The starting design was a nanobody that sat against the helices and adjoining loops of the bacterial phosphocarrier protein HPr.

Target sequence: MKEFKYTIKDPVGIHARPAGLLVKELTAFSSNVSIHRGEDSCDGKKLLAMMKLRVKQGEEIILRVEGPDEDAATAAAKAFIESTL

Starting nanobody: EVQLVESGGGLVKPGGSLRLSCAASGFTLSDYFNFWFRQAPGKEREFVSAINKDGRTYYADSVKGRFTISRDNAKNSLYLQMNSLRAEDTAVYYCVTPIKVGGEHFEYWGQGTLVTVSS

Predicted complex (target, then binder):
């Protein structure tokens, strides 16, 4: 299991366009991906669920990745998030 | 048989350049996400760069602007152009691809190629 913490910099937070692109990237991997905002969480491969987290600028999320390609999946997710959100 | 074979590593002075190659066989690189990772002595493996199926590229902050990943689909090969090399870039560099086998993706790692940046 891999874990990645990140504080959102995007002024609109996690909104539809970057969420959709992130979901697309994550579906290239078999690993399970969950995104956590405090006590709330979602499947990182489900666009609508991610939007319902309503993550805002300045909020910390935790990405948890587990599976046979977890190193690659975490690296891709981290690189996307750091460059886009 | 799936194989990833890295080459192009060597000794170079700070400020120099190297081009790493990764020849893939047994599968098509462009069907998957392709990665460069590296491991310096005594440190954990770290992400360097990636290119997805559509050709979108990603870089670690420490290499952004200095390294360029590319893929040649005709040669089924992945490349890393490394410019403005620094001592901190010294590491074994690995070509990595998660490949779908039996309905799940598994990480395949090459043997690595050593890059030494030293005066």
């Amino acid at each position: 299991m891999k874990e990645f913490k990140y504080t959102i910099k995007d002024p609109v937070g996690i909104h539809a366009r970057p969420a959709g692109l992130l979901v697309k990237e994550l579906t290239a991997f078999s690993s399970n991906v969950s995104i956590h905002r405090g006590e709330d969480s979602c499947d990182g491969k489900k666009l609508l669920a991610m939007m319902k987290l309503r993550v805002k600028q300045g909020e910390e999320i935790i990405l948890r990745v587990e599976g046979p390609d977890e190193d690659a999946a975490t690296a891709a997710a981290k690189a996307f998030i750091e460059s886009t959100l | 048989e799936v194989q990833l074979v890295e080459s192009g590593g060597g000794l170079v002075k700070p400020g120099g350049s190297l081009r790493l190659s990764c020849a893939a066989s047994g599968f098509t690189l462009s069907d998957y996400f392709n990665f460069w990772f590296r491991q310096a002595p005594g440190k954990e493996r770290e992400f360097v760069s990636a290119i997805n199926k559509d050709g979108r590229t990603y870089y670690a902050d420490s290499v952004k602007g200095r390294f360029t990943i590319s893929r040649d689909n005709a040669k089924n090969s992945l490349y890393l152009q490394m410019n403005s090399l620094r001592a901190e870039d010294t590491a074994v560099y690995y070509c990595v691809t998660p490949i779908k086998v039996g309905g799940e993706h598994f990480e395949y790692w090459g043997q690595g190629t050593l890059v030494t940046v030293s005066s």

Residues are numbered sequentially along each chain, not by an antibody scheme, and belong to the binder unless marked as the target's. All structures and changes in binding described here were computed, not measured.

F33 and F35 of CDR1, with framework F37 and F47, covered a largely nonpolar patch around target A28, F29, A72, A75, A76 and A79. In CDR2, N52 and Y58 hydrogen-bonded to target E25, and D54 formed a salt bridge with target K24. CDR3 lay along the target loops carrying S30, P68 and D69.

Round 1 combined D54E, H105Y and E107L, and the variant was predicted to bind more weakly. E54 only grazed target K24, losing the salt bridge. Y105 rested against target A28, F29 and S30 without the histidine's side-chain hydrogen bonds, and L107 could not reproduce the glutamate's bonds to the backbone of target D71 and A72. Lost polar contacts may have been responsible, but no single substitution could be blamed.

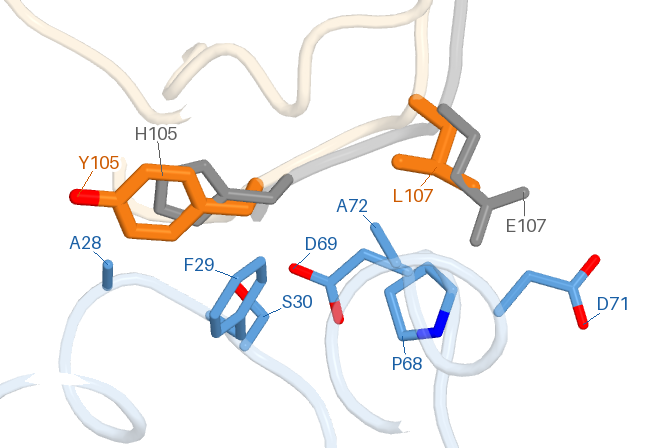
H105Y and E107L near target A28, F29, S30, D69, D71 and A72, with old side chains gray, new ones orange and target residues blue. In every panel, a dashed line is a polar contact in that particular model; the discussion ignores those that don't recur across predictions.

In round 2, Y58G and F106L were predicted to diminish binding greatly, and the variant could not be placed reliably on the target. Y58 had bonded to target E25 while its ring lay against target A79 and F80, and F106 had touched target P68. Glycine can fill neither of the tyrosine's roles, a plausible cause, although F106L may have contributed.

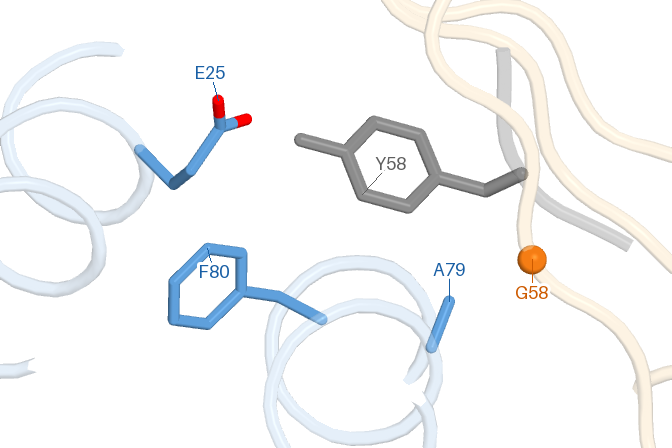
Y58G beside target E25, A79 and F80.

With F35M and E104Q in round 3, the modelled interface improved. Methionine kept the phenylalanine's contacts with target F29, A72 and A76 but not A75, Q104 still touched target P68, and H105 gained packing against target A28. Removing a negative charge near an acidic stretch of the target may have helped, though the contacts gave no clear explanation. Both substitutions were carried forward.

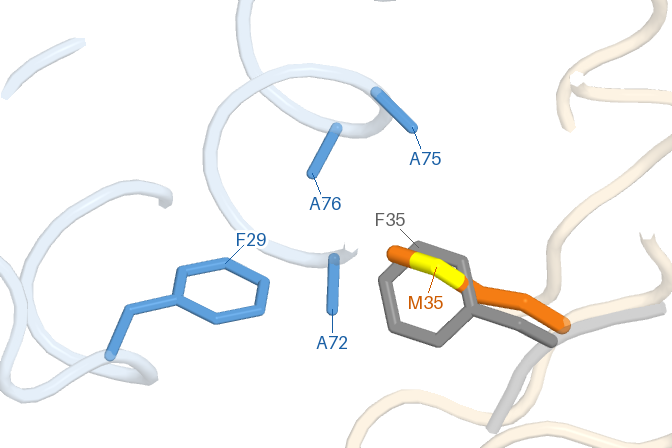
F35M among target F29, A72, A75 and A76.

Round 4 brought F33E, N52T and H105Q, which were computed to be highly unfavorable and left the binding mode uncertain. F33 had nestled against target E25, A28, F29 and A76, so glutamate would put a charge on a mostly nonpolar surface beside another acid. The other substitutions also endangered hydrogen bonds from N52 to target E25 and from H105 to target A28 and S30.

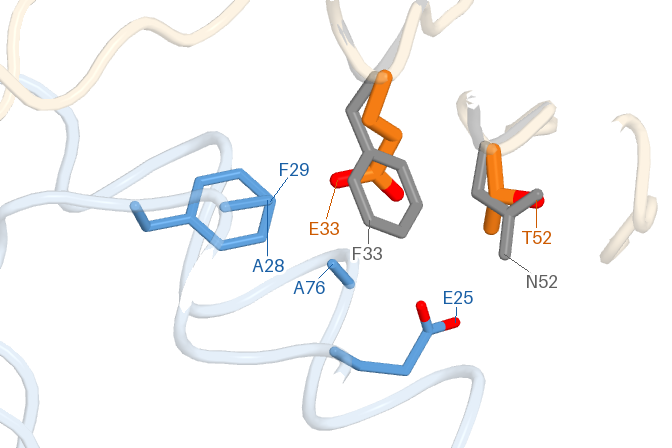
F33E and N52T laid onto the earlier pose, with target E25, A28, F29 and A76.

N52L, R56N and E107R, in round 5, were predicted to be severely damaging. No dependable complex emerged, so only the old contacts offered clues. Leucine could not keep the N52 bond to target E25, and R56 had reached target F80 and T84. E107 had bonded to the backbone of target E70, D71 and A72, where a helix begins. Exposed amide groups at such a site suit a carboxylate, so arginine may have fitted poorly despite the nearby acids.

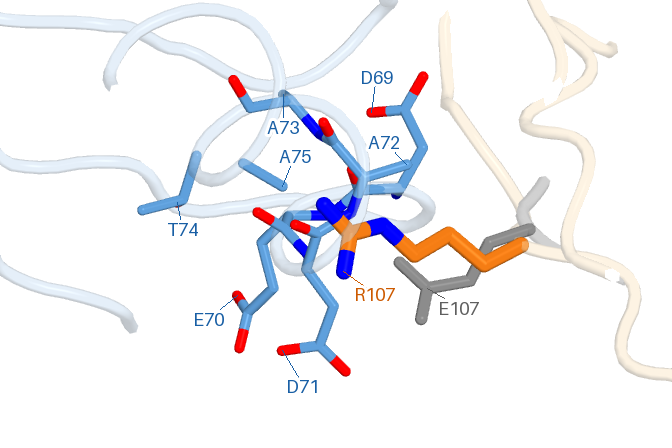
E107R laid onto the earlier pose, beside target D69 through A75.

Round 6 tried F33R, R56E and E107R, and the modelled interface deteriorated sharply, with no trustworthy placement. A charged side chain replaced the ring that had covered target F29 and A76, while charges were reversed near target F80 and at the helix start. Any of these could have disrupted the fit.

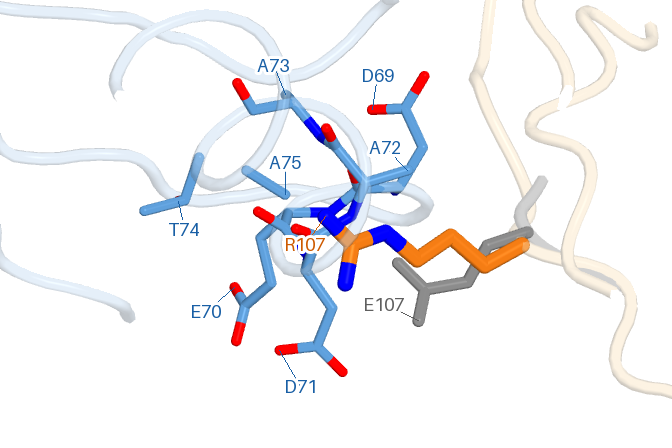
E107R superimposed on the earlier pose, with target E70, D71, A72 and their neighbors.

Round 7 made the single substitution K53R, which was predicted to boost binding. The lysine had made no lasting contact, whereas arginine hydrogen-bonded to target T27 and leaned on target A28. H105 also gained contact with target F29. Since the charge was unchanged, the benefit probably came from arginine's longer reach and broader hydrogen-bonding group. This became the best design so far.

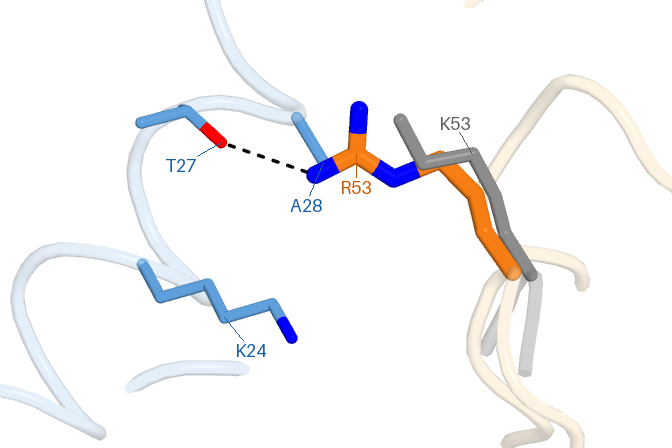
K53R beside target K24, T27 and A28.

In round 8, M35F, I99V and G102L left predicted binding about the same. F35 regained target A75, while H105 lost its contact with target F29. Positions 99 and 102 did not steadily engage the target before or after, which may explain their tolerance. The substitutions were not kept.

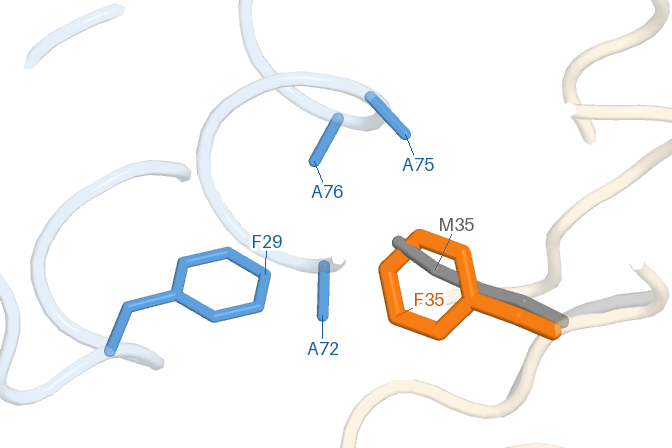
M35F among target F29, A72, A75 and A76.

The round 9 variant, carrying F33N, N52D and R56G, was predicted to bind far more weakly, and its position on the target was unresolved. Asparagine offered little of the nonpolar surface of F33, and D52 would face target E25 with a like charge. Glycine also removed the side chain that had reached target F80, S83 and T84, but these effects could not be separated.

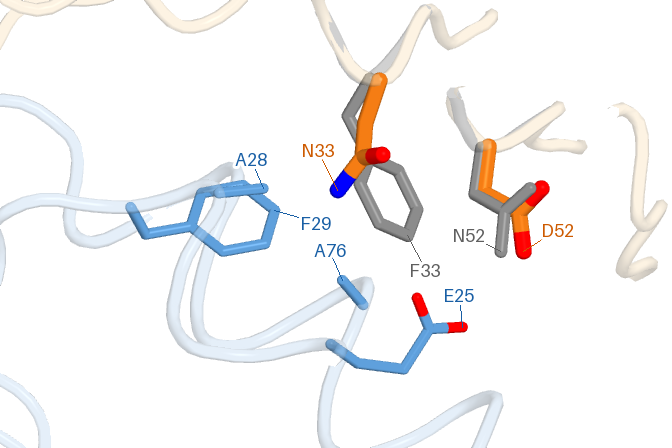
F33N and N52D laid onto the earlier pose, with target E25, A28, F29 and A76.

Round 10 combined F33G, R53K and Q104E, a set computed to be strongly unfavorable, with no reliable bound arrangement. R53K and Q104E restored starting residues that had been compatible with the original pose. Suspicion therefore fell mainly on removing the F33 ring from target A28, F29 and A76, probably compounded by losing the R53 bond to target T27.

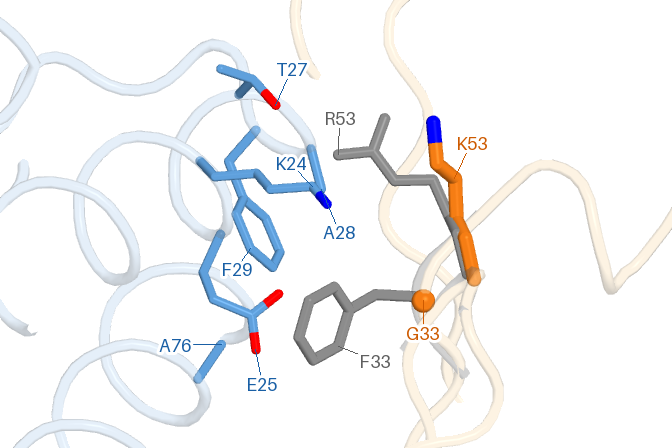
F33G and R53K laid onto the earlier pose, with target K24, E25, T27, A28, F29 and A76.

M35F and F106R followed in round 11 and were predicted to diminish binding. F35 again reached target A75, but R106 gave up the phenylalanine's packing against target P68. Elsewhere, R53 lost its bond to target T27, and E107 its bond to the backbone of target E70. Aromatic rings sit well against proline, so F106 may have helped to seat CDR3.

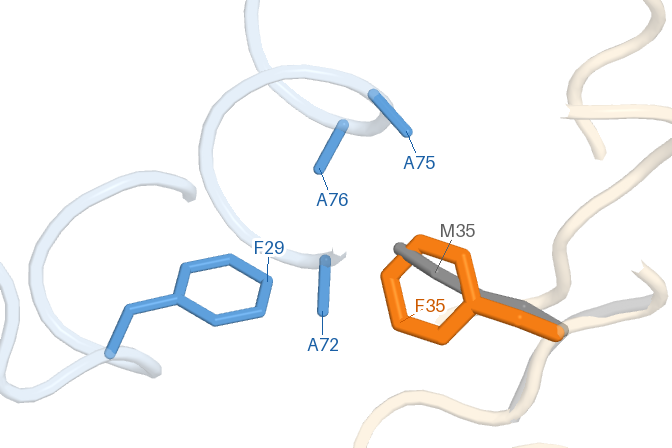
M35F with target F29, A72, A75 and A76.

Round 12 tested M35F alone, which was predicted to be tolerated without real gain, so M35 stayed. Both side chains covered target F29, A72 and A76, and the ring's extra contact with target A75 seemed to matter little. This pointed to F106R as the liability in round 11, and hinted that round 3 owed more to E104Q.

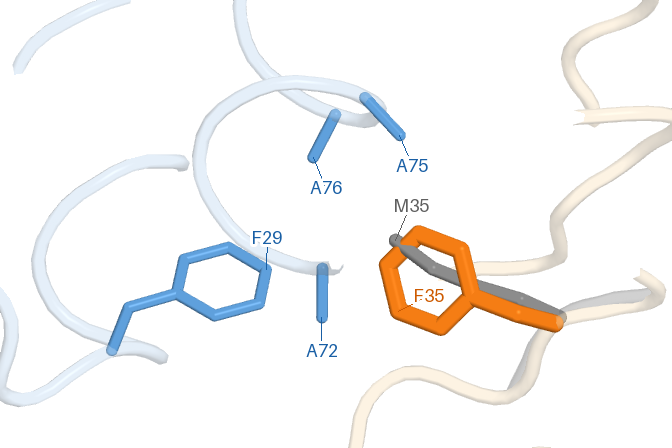
M35F facing target F29, A72, A75 and A76.

In round 13, P98M was predicted to be very damaging, and no convincing pose was found. The proline had fitted against target F29, D69 and A72. Methionine is also nonpolar but longer, and it restrains the backbone less, so it may have crowded this site or altered the shape of CDR3.

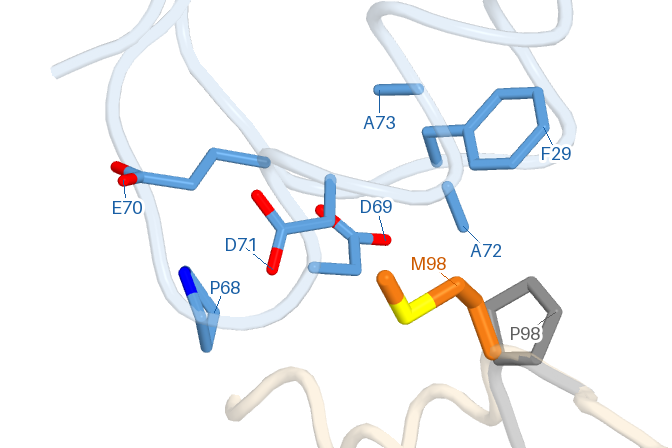
P98M laid onto the earlier pose, with target F29 and P68 through A73.

Round 14 paired D54S with R56G, and computed binding hardly changed. The salt bridge to target K24 disappeared, as did the R56 contacts with target F80, S83 and T84, while Y58 gained packing against target E25. The lost interactions apparently contributed little, as is common where water competes for polar groups. The pair was not kept, but it made F33N and N52D the likelier culprits in round 9.

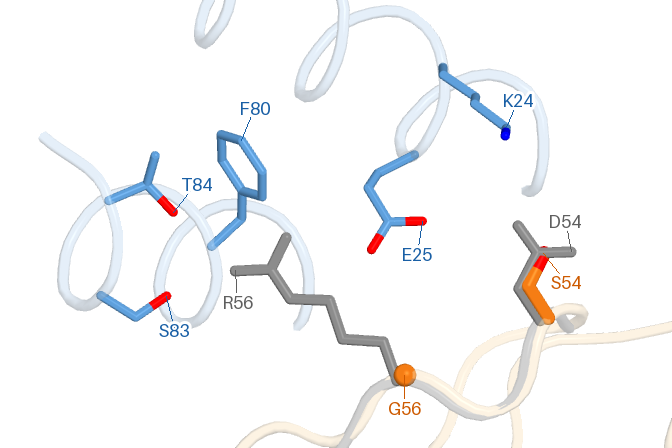
D54S and R56G near target K24, E25, F80, S83 and T84.

R56K, in round 15, was computed to be neutral and was not adopted. Lysine only brushed target F80 and lost the bonds to target S83 and T84, further suggesting that those contacts were dispensable.

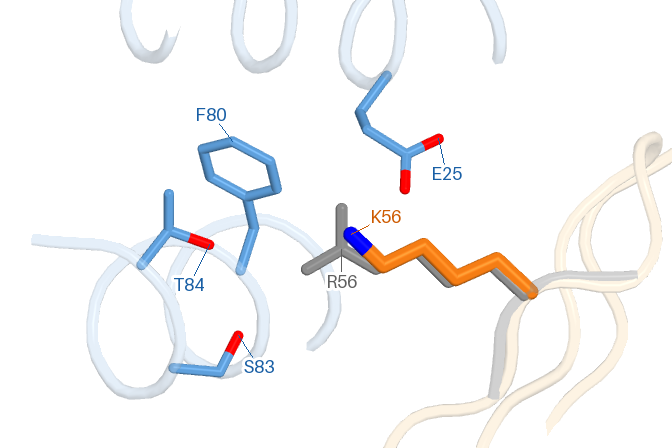
R56K near target E25, F80, S83 and T84.

With M35E and R53K in round 16, the modelled interface deteriorated greatly and its geometry became uncertain. Glutamate would bury a charge against target F29, A72 and A76, where both methionine and phenylalanine had been accepted. Giving up the R53 contacts with target T27 and A28 probably added to the cost.

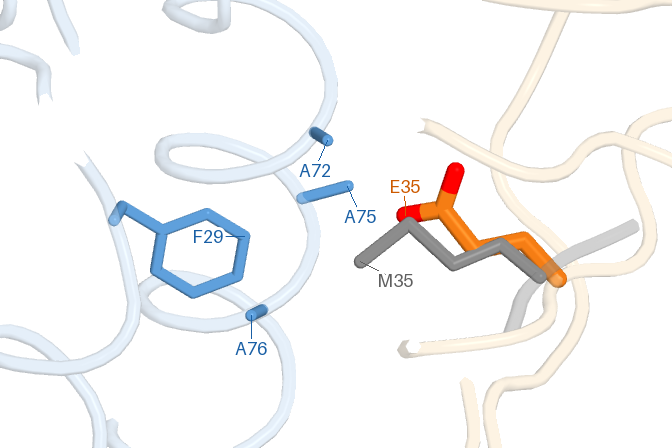
M35E laid onto the earlier pose, with target F29, A72, A75 and A76.

Round 17 introduced L29F, M35F and H105Y, which were predicted to be advantageous and were kept. The binder's residue 29 made no steady target contact before or after, and F35 regained target A75. Y105 lay against target A28, F29 and S30, keeping its backbone bond to target S30 but losing the histidine's side-chain bonds and contact with target D69. Because M35F alone had been neutral, the gain may have come from tyrosine packing, an indirect effect of L29F on CDR1, or both. H105Y had also been in the unfavorable round 1 set, so its own contribution remained unsettled.

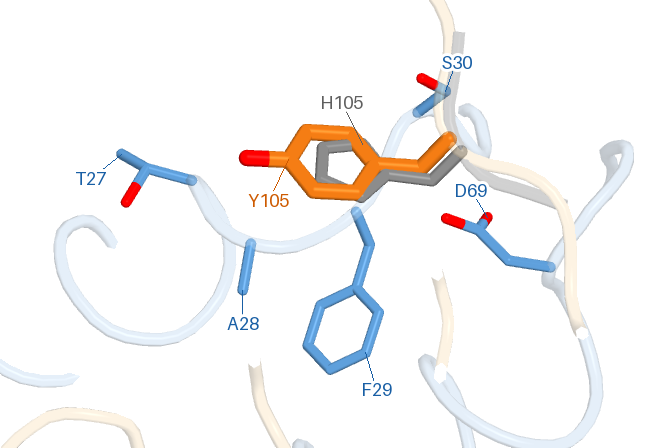
H105Y beside target T27, A28, F29, S30 and D69.

That variant was the best overall, differing from the start by L29F, K53R, E104Q and H105Y. It was predicted to bind far more tightly than the starting design, with a confidently modelled interface.

Final nanobody: EVQLVESGGGLVKPGGSLRLSCAASGFTFSDYFNFWFRQAPGKEREFVSAINRDGRTYYADSVKGRFTISRDNAKNSLYLQMNSLRAEDTAVYYCVTPIKVGGQYFEYWGQGTLVTVSS

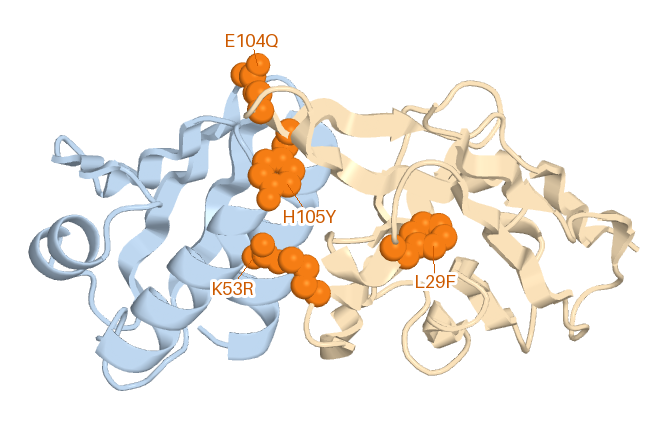
The final complex, with the target pale blue, the binder pale orange and side chains that differ from the start as orange spheres.

For this target, the predictions favor nonpolar cover over target F29, A72 and A76, supplied by phenylalanine at binder position 33, phenylalanine or methionine at 35, and proline at 98. Around that core they favor R53 reaching target T27, F106 against target P68 and, less certainly, neutral Q104 and the pairing of Y105 with binder F29. They also support keeping N52 and Y58 as hydrogen-bond partners for target E25, and E107 at the start of the target helix, although these were only changed alongside other residues. Positions 54, 56, 99 and 102 appear more forgiving. The predictions argue against charge in the nonpolar patch, stripping the rings from 33 or 58, methionine at 98, and arginine at 106 or 107.